Mutations in an antibody Fv directed at antibiotic biosynthesis monooxygenase

The target is antibiotic biosynthesis monooxygenase from Crocinitomicaceae bacterium.

Target sequence: MSLTRIVKLSISSSEHLSFEQFFGENRKVILSFEGCKHVELLKSSGDVYFTYSIWDNETSLNAYRNSTPFERIWSKTKTFFSGKPEAWSLDKINYE

Starting heavy and light chains, each numbered sequentially: VH: QVQLVQSGAEVKKPGSSVKVSCKASGGLFDNSLASWVRQAPGQGLEWMGGINIFWRATNYAQKFQGRVTITADESSAYMELSSLRSEDTAVYYCATIIFDSDGDYRFYWGQGTLVTVSS VL: DIQMTQSPSTLSASVGDRVTITCRASQNVYDDVAWYQQKPGKAPNLLIYKASTLETGVPSRFSGSGSGTEFTLTISSLQPDDLATYYCQQYYYGLTFGQGTKVEVK

Backbone model:
């Protein structure tokens, strides 16, 4: 079964548009990784964003998280922060 | 400059485990990928696995899955290989890629640790 | 795991010769390829990263080229100090290595 990955990011109010543009430029790199099925960015009404992605399994996610593209993206992403990130790896609960 | 200093050579019996350490001068930075690579006598370089320092996410080569465990603390990375066999006799290297905030990076290698597995 | 296929396995050349070593990746690794020189009893020594960027202190006779799946290390004029085994290595995901090329002087 697939794995849902949620990352909470607090982005400095002056950096919202720059962050959104940066994410847009790099989302395809993340999607190109074997086992990545979906990547999107969700914005709250405040400074909080969530990245939402779907992966085949933990192994696929960890291959990405141990990759050079991940560290390039992450190193730049950290420059936008106004707070510490949080992240969860989740199983989807299906209701019939 | 970062220097990686590994623990000393070890002699082990088949079926036992070995844990090799790799200390980074100035500490392991959050923006680092640390890996373990080995080289058996007369053979090429073989990646065993790695760890993302910030997330502590690990990724292991398929050949070593189930036998290798990679961990890290503030200053050091560790690799533990279990159920040792004679073909595990090799020099074990730690290697890191350290990224800056611009996404540029530098490579660092430890001096190597000889692990000999013999009866 | 990403496979790196390196050729040739052994290369014999004269001092002053141009030497070319090739490496193919089993999938697109973009420009995340490095080349190493290794002498007996030593850790690998980085020559090239990002496919074509020369590491600080490496002689300019070394150069790298390629992207995607095919990569080349060139030594423009072989010197006696260049006798070593050379490895390509991808670092896009994991750190997989080619099997090595031993360079010998005729």
């Amino acid at each position: 079964m697939s794995l849902t990955r949620i990352v909470k990011l607090s982005i400095s109010s002056s950096e919202h548009l720059s962050f959104e543009q940066f994410f847009g430029e790099n989302r395809k790199v993340i999607l190109s990784f074997e086992g990545c099925k979906h990547v999107e960015l969700l914005k709250s009404s405040g400074d909080v964003y969530f990245t939402y992605s779907i992966w085949d399994n933990e192994t696929s996610l960890n291959a990405y998280r141990n990759s050079t593209p991940f560290e390039r993206i992450w190193s730049k992403t950290k420059t936008f922060f106004s707070g510490k990130p949080e992240a969860w790896s989740l199983d989807k609960i299906n209701y019939e | 400059q970062v220097q990686l200093v590994q623990s000393g050579a070890e002699v082990k019996k088949p079926g036992s485990s070995v844990k090799v350490s790799c200390k980074a001068s100035g500490g392991l930075f959050d923006n680092s990928l640390a890996s373990w690579v080995r080289q058996a006598p007369g053979q090429g370089l073989e990646w065993m696995g790695g760890i993302n320092i910030f997330w502590r996410a690990t990724n292991y080569a398929q050949k070593f899955q189930g036998r290798v465990t990679i961990t890290a603390d503030e200053s050091s990375a560790y690799m533990e290989l279990s159920s040792l066999r004679s073909e595990d006799t090799a020099v074990y290297y730690c290697a890191t890629i350290i990224f800056d905030s611009d996404g540029d990076y530098r490579f660092y290698w430890g001096q190597g640790t000889l692990v000999t597995v013999s009866s | 795991d990403i496979q790196m296929t390196q050729s040739p396995s052994t290369l014999s050349a004269s001092v002053g010769d141009r030497v070319t070593i090739t490496c193919r990746a089993s999938q697109n690794v973009y420009d995340d390829v490095a080349w190493y020189q290794q002498k007996p009893g030593k850790a690998p020594n980085l020559l090239i990263y990002k496919a074509s960027t020369l590491e600080t202190g490496v002689p300019s006779r070394f150069s790298g080229s390629g992207s995607g799946t095919e990569f080349t290390l060139t030594i423009s004029s072989l010197q006696p100090d260049d006798l070593a085994t050379y490895y390509c290595q991808q670092y896009y995901y994991g750190l997989t290595f080619g099997q090595g090329t031993k360079v010998e002087v005729k």

All structures and effects described here come from computation, not from experiment.

Carrying heavy W55Q and light D31I, the binder is predicted to bind about as well as the starting design, which remains the baseline. In CDR-H2, W55 lies against target F70, W74 and A87. Glutamine keeps only F70 but hydrogen bonds to target R65, while heavy F54 loses its contact with target W74. The polar bond may offset the lost packing. Light position 31 makes no lasting contact in either form.

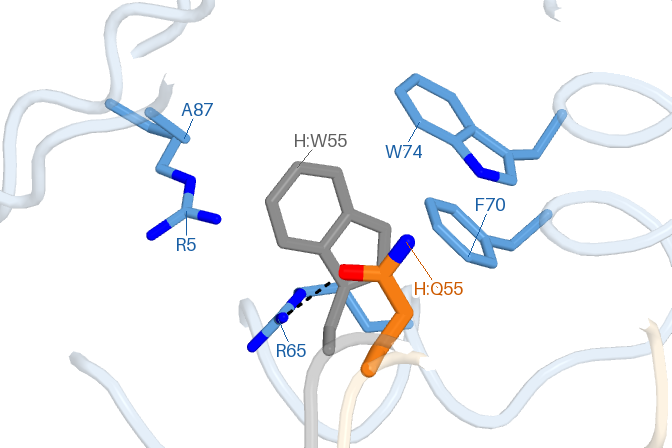
Heavy W55Q with target R65, F70, W74 and A87, showing the old side chain in gray, the new one in orange and target residues in blue. Dashes in these pictures mark polar contacts in a single prediction; the text follows the consensus of the predictions, so the two can differ.

Heavy Y105D seems to help predicted binding and enters the baseline. The CDR-H3 tyrosine only grazes target R72, whereas aspartate forms a salt bridge with it. This charge pairing probably outweighs the approach of the positive light K50 to the same arginine. Heavy W55 also gains target R65, although heavy L33 loses target S67 and light Y93 loses target F33.

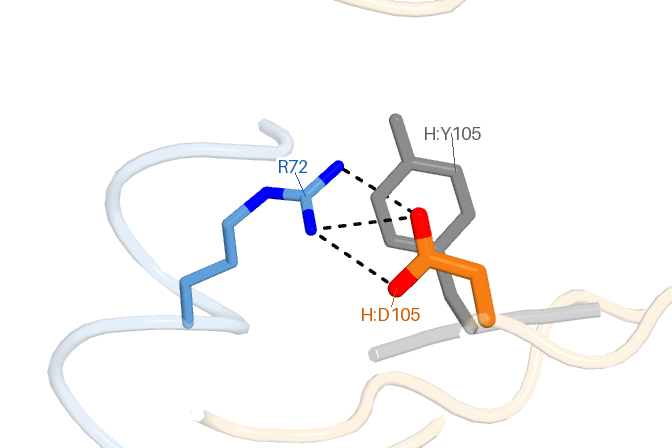
Heavy Y105D with target R72.

Incorporating light Y91G is expected to reduce affinity sharply, and the baseline stands. In CDR-L3, Y91 hydrogen bonds to target T68 through its backbone. Glycine could in principle do the same, but the complex can no longer be modelled reliably, suggesting that the tyrosine helps hold the loop in shape.

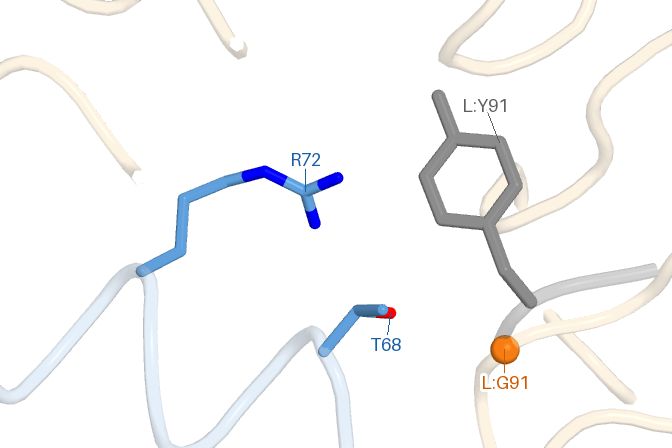
Light Y91G with target T68 and R72.

If heavy S32V and F99Y are applied, predicted binding goes down steeply, so neither is kept. In the baseline, S32 sits at the edge of target E71, and F99 rests on target T68 and E71. The mutant has no dependable placement on the target. A branched valine or an added hydroxyl might crowd this patch, but their effects cannot be separated.

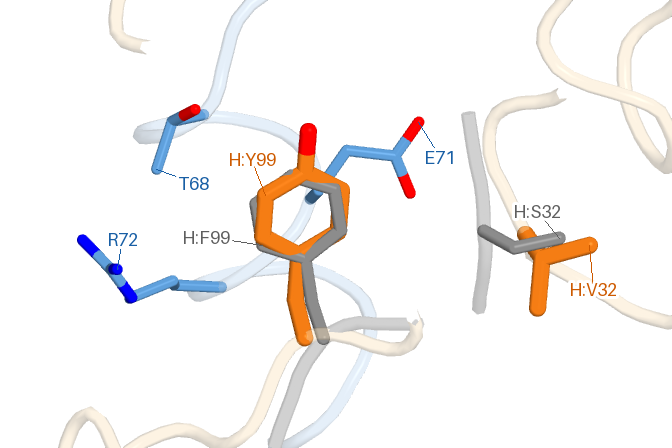
Heavy S32V and F99Y with target T68, E71 and R72.

After heavy F29S and light G94P, the binder is predicted to hold the target more tightly than the baseline does, and both are carried forward. Neither position contacts the target consistently, before or after. Elsewhere, hydrogen bonds appear from heavy N31 to target K78 and from the heavy I51 backbone to target N66. Light Y93 replaces light Y92 against target F33, and light D32 loses target T68. The benefit is probably indirect, perhaps through loop shape, and cannot be assigned to either mutation alone.

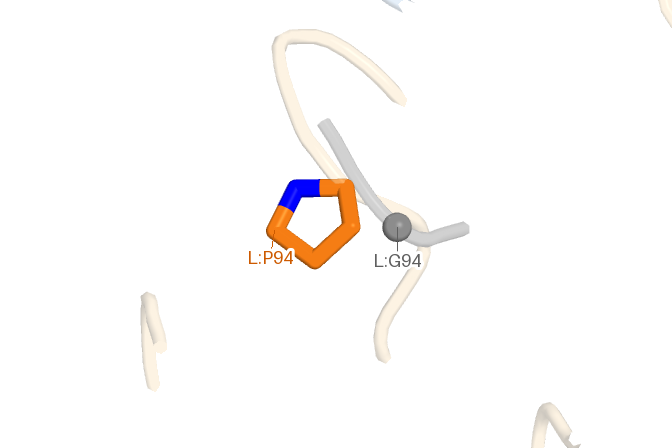
Light G94P, with no target residue near enough to show.

With heavy G50F and F99M, the binder is greatly impaired in modelled binding, and the pair is dropped. G50 lies just within reach of target N66, where a phenyl ring may not fit, and methionine replaces the rigid ring covering target T68 and E71 with a flexible chain. Either could explain why no reliable bound arrangement emerges.

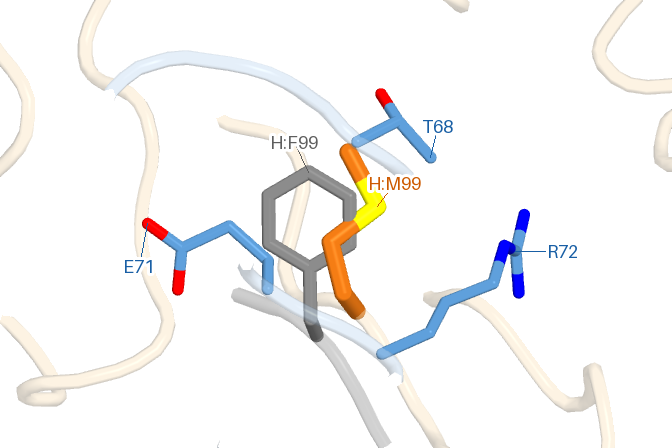
Heavy F99M with target T68, E71 and R72.

Heavy D100N seems not to matter for predicted binding and is not retained. Aspartate and asparagine both brush target S75, so the charge appears to contribute little. The backbone hydrogen bond from heavy S101 to target S75 disappears without evident cost.

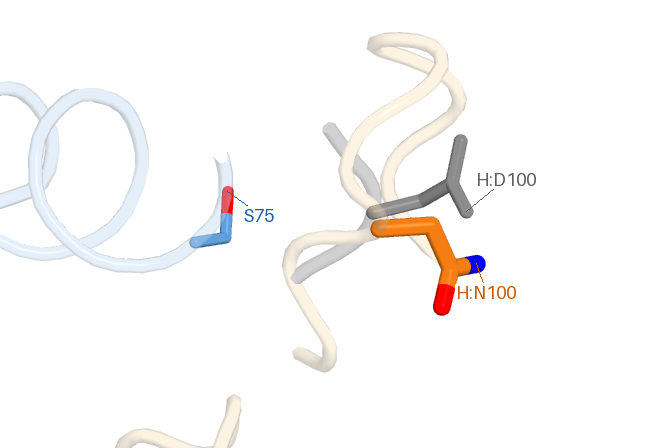
Heavy D100N with target S75.

Incorporating heavy D100E is expected to leave affinity about the same, and the baseline keeps aspartate. The longer acid still makes only marginal contact with target S75. Hydrogen bonds from heavy S101 to target S75 and from heavy N31 to target K78 are lost, suggesting that neither is essential.

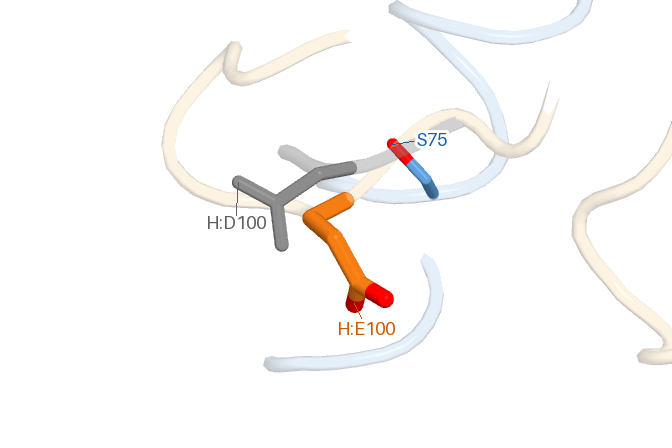
Heavy D100E with target S75.

If heavy N31S and L33I are introduced into CDR-H1, computed binding goes down, and both are set aside. Serine preserves the hydrogen bond to target K78, while isoleucine keeps target N66 and adds E71. The bond from heavy S101 to target S75 is lost, but that was tolerated earlier, so the contacts do not explain the decline.

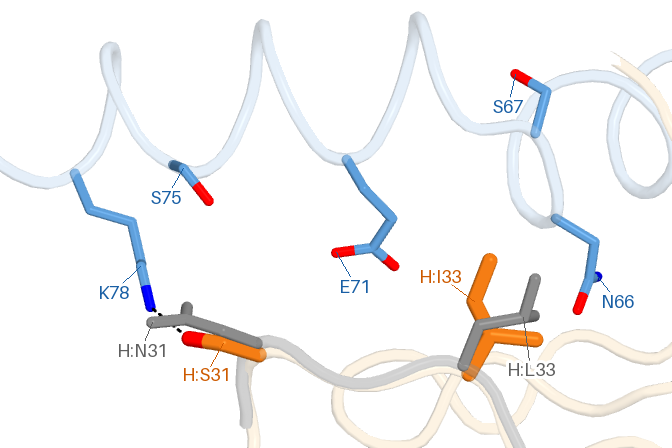
Heavy N31S and L33I with target N66, E71 and K78.

After heavy A34S and D105E, the modelled binder holds on about as tightly as the baseline, which is retained. Position 34 has no stable contact either way, and glutamate maintains the salt bridge to target R72, suggesting that either acid serves. Heavy N31, S32 and L33 gain contacts with target S75, E71 and S67, respectively, and light K50 no longer brings its charge near R72. Against this, heavy S101 loses its bond to S75.

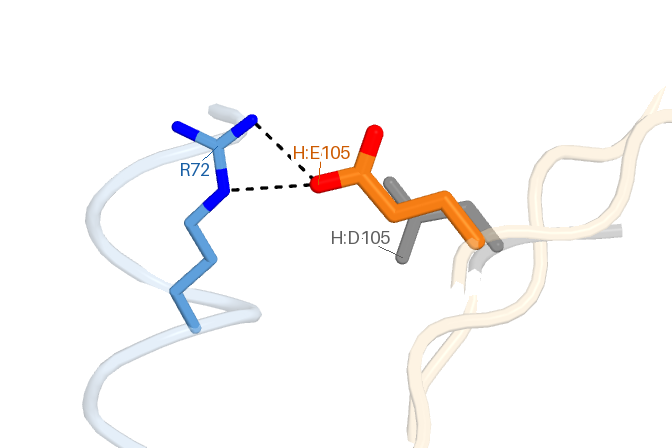
Heavy D105E with target R72.

Carrying heavy F99L, the binder is predicted to bind less well than the baseline, so phenylalanine stays. Leucine still meets target T68 and E71, and the heavy D100 backbone gains a hydrogen bond to target R72. However, heavy F54 parts from target P85, and heavy S101 from target S75. The broad, flat ring may fit this surface better than a smaller branched side chain.

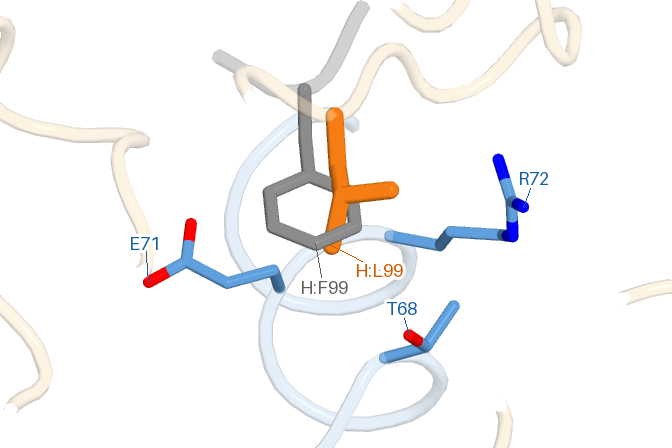
Heavy F99L with target T68, E71 and R72.

Heavy L33M with F54Y appears to make little difference to computed binding, and the baseline is unchanged. Methionine lies against target N66 as leucine does, and tyrosine reproduces the packing of phenylalanine on target W74, K78 and P85. Keeping one side chain nonpolar and the other aromatic probably accounts for the tolerance.

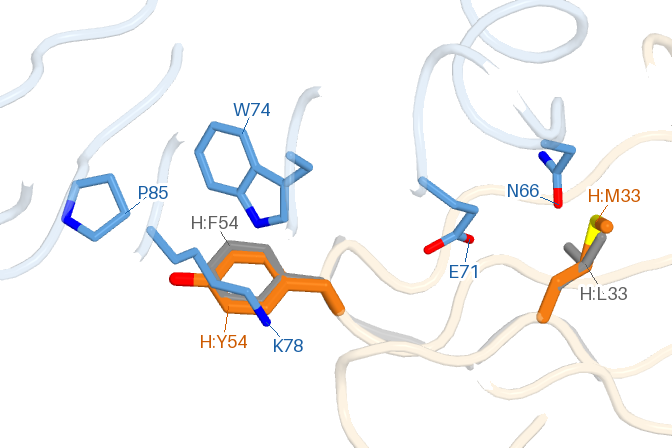
Heavy L33M and F54Y with target N66, W74, K78 and P85.

Incorporating heavy A57E is expected to reduce affinity, and alanine is kept. Glutamate retains the packing on target R65 and the backbone hydrogen bond to target N66, and adds salt bridges to target R5 and R65. Heavy I51, however, loses its backbone bond to N66. That loss, or the cost of stripping water from a carboxylate, may outweigh the new charge pairs.

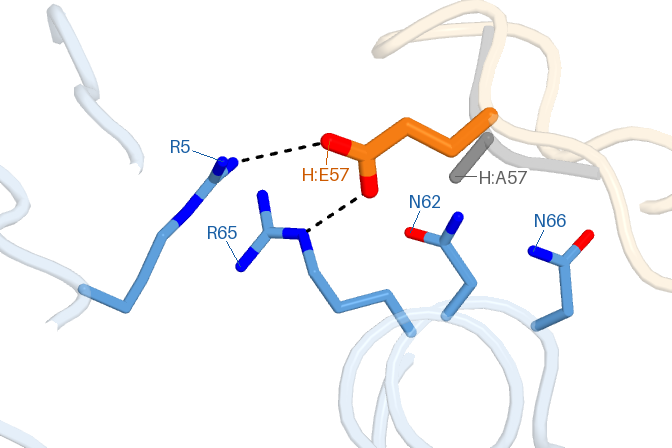
Heavy A57E with target R5, R65 and N66.

If light L95P is applied, predicted binding goes up, and this design becomes the baseline. Neither leucine nor proline engages the target steadily, but light Y92 now reaches target F33, light P94 meets target A63, and heavy N59 meets target N62. Contacts of heavy W55, heavy S101 and light Y93 with target R65, S75 and S67, respectively, are lost. Consecutive prolines restrict the backbone and may settle CDR-L3 into a better-fitting shape.

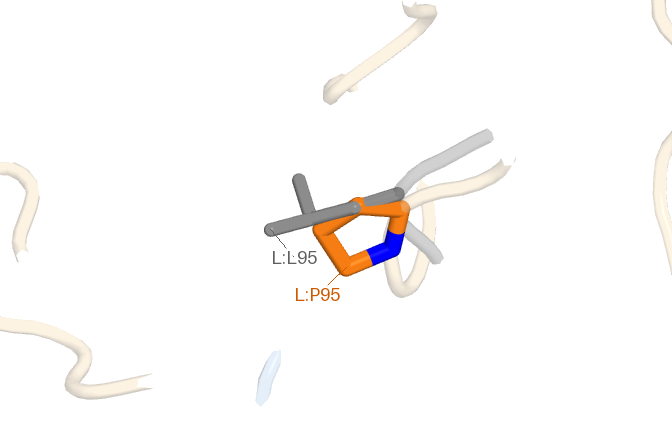
Light L95P, with no target residue near enough to show.

After heavy L33K and F54Q, the binder is predicted to hold on more loosely than the baseline, and neither is adopted. Lysine trades packing on target N66 and E71 for hydrogen bonds to target T68 and the N66 backbone. Glutamine touches and hydrogen bonds to target W74 but gives up target K78 and P85. Heavy N52 and N59 also lose target R65 and N62, respectively. The added polar bonds apparently fail to replace the lost contacts.

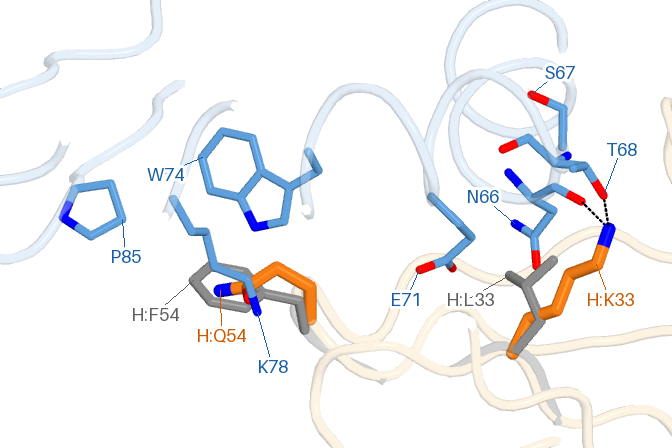
Heavy L33K and F54Q with target N66, T68, E71, W74, K78 and P85.

Heavy S32I seems to hurt modelled binding and is left out. Like serine, isoleucine scarcely reaches target E71. Heavy N52 gains target F70 and heavy W55 gains target R65, while heavy F54 loses target K78. The bulkier residue may displace CDR-H2, although the contacts give no clear cause.

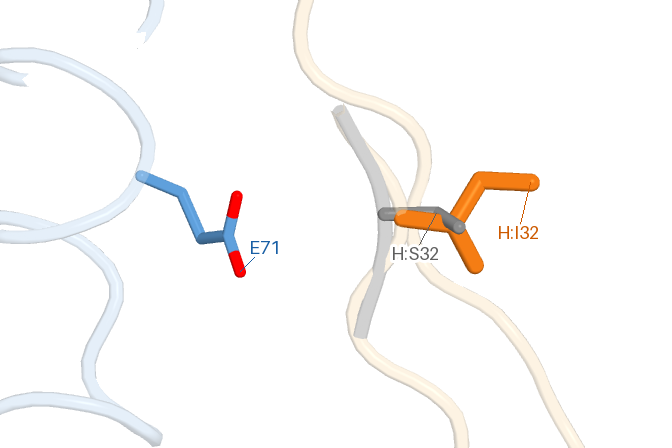
Heavy S32I with target E71.

The best design combines heavy F29S and Y105D with light G94P and L95P. Its interface is modelled with confidence, and it is predicted to bind far better than the starting design.

Final sequences: VH: QVQLVQSGAEVKKPGSSVKVSCKASGGLSDNSLASWVRQAPGQGLEWMGGINIFWRATNYAQKFQGRVTITADESSAYMELSSLRSEDTAVYYCATIIFDSDGDDRFYWGQGTLVTVSS VL: DIQMTQSPSTLSASVGDRVTITCRASQNVYDDVAWYQQKPGKAPNLLIYKASTLETGVPSRFSGSGSGTEFTLTISSLQPDDLATYYCQQYYYPPTFGQGTKVEVK

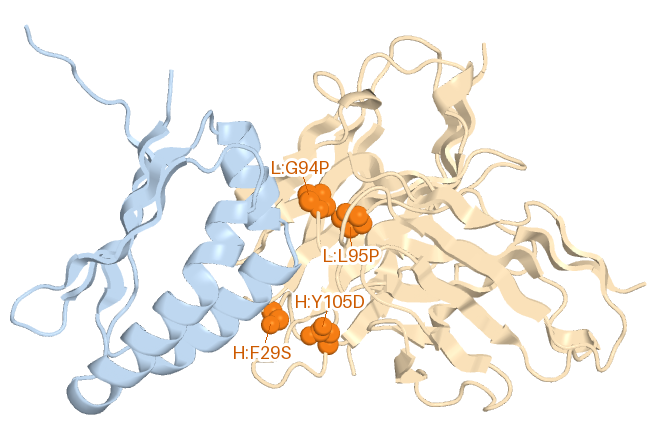
The final complex, with the target in pale blue, the binder in pale orange and side chains that differ from the start as orange spheres.

Against this target, the predictions favor aromatic side chains at heavy 54, beside target W74, K78 and P85, and at heavy 99, where phenylalanine covers target T68 and E71. Heavy W55 extends the packing, though a design with glutamine there fares similarly. Target N66 is met by backbone hydrogen bonds from heavy I51, N52 and A57 and by a nonpolar residue at heavy 33, either leucine or methionine. Target R72 pairs with acids at heavy 105 and light 32. In the light chain, the favored CDR-L3 has tyrosines at 91 to 93, engaging target F33, T68 and P69, followed by prolines at 94 and 95.

The predictions disfavor glycine at light 91, leucine at heavy 99, isoleucine at heavy 32 and glutamate at heavy 57. On the weaker evidence of paired mutations, they also argue against bulk at heavy 50 and polar replacements at heavy 33 and 54, even when these add hydrogen bonds.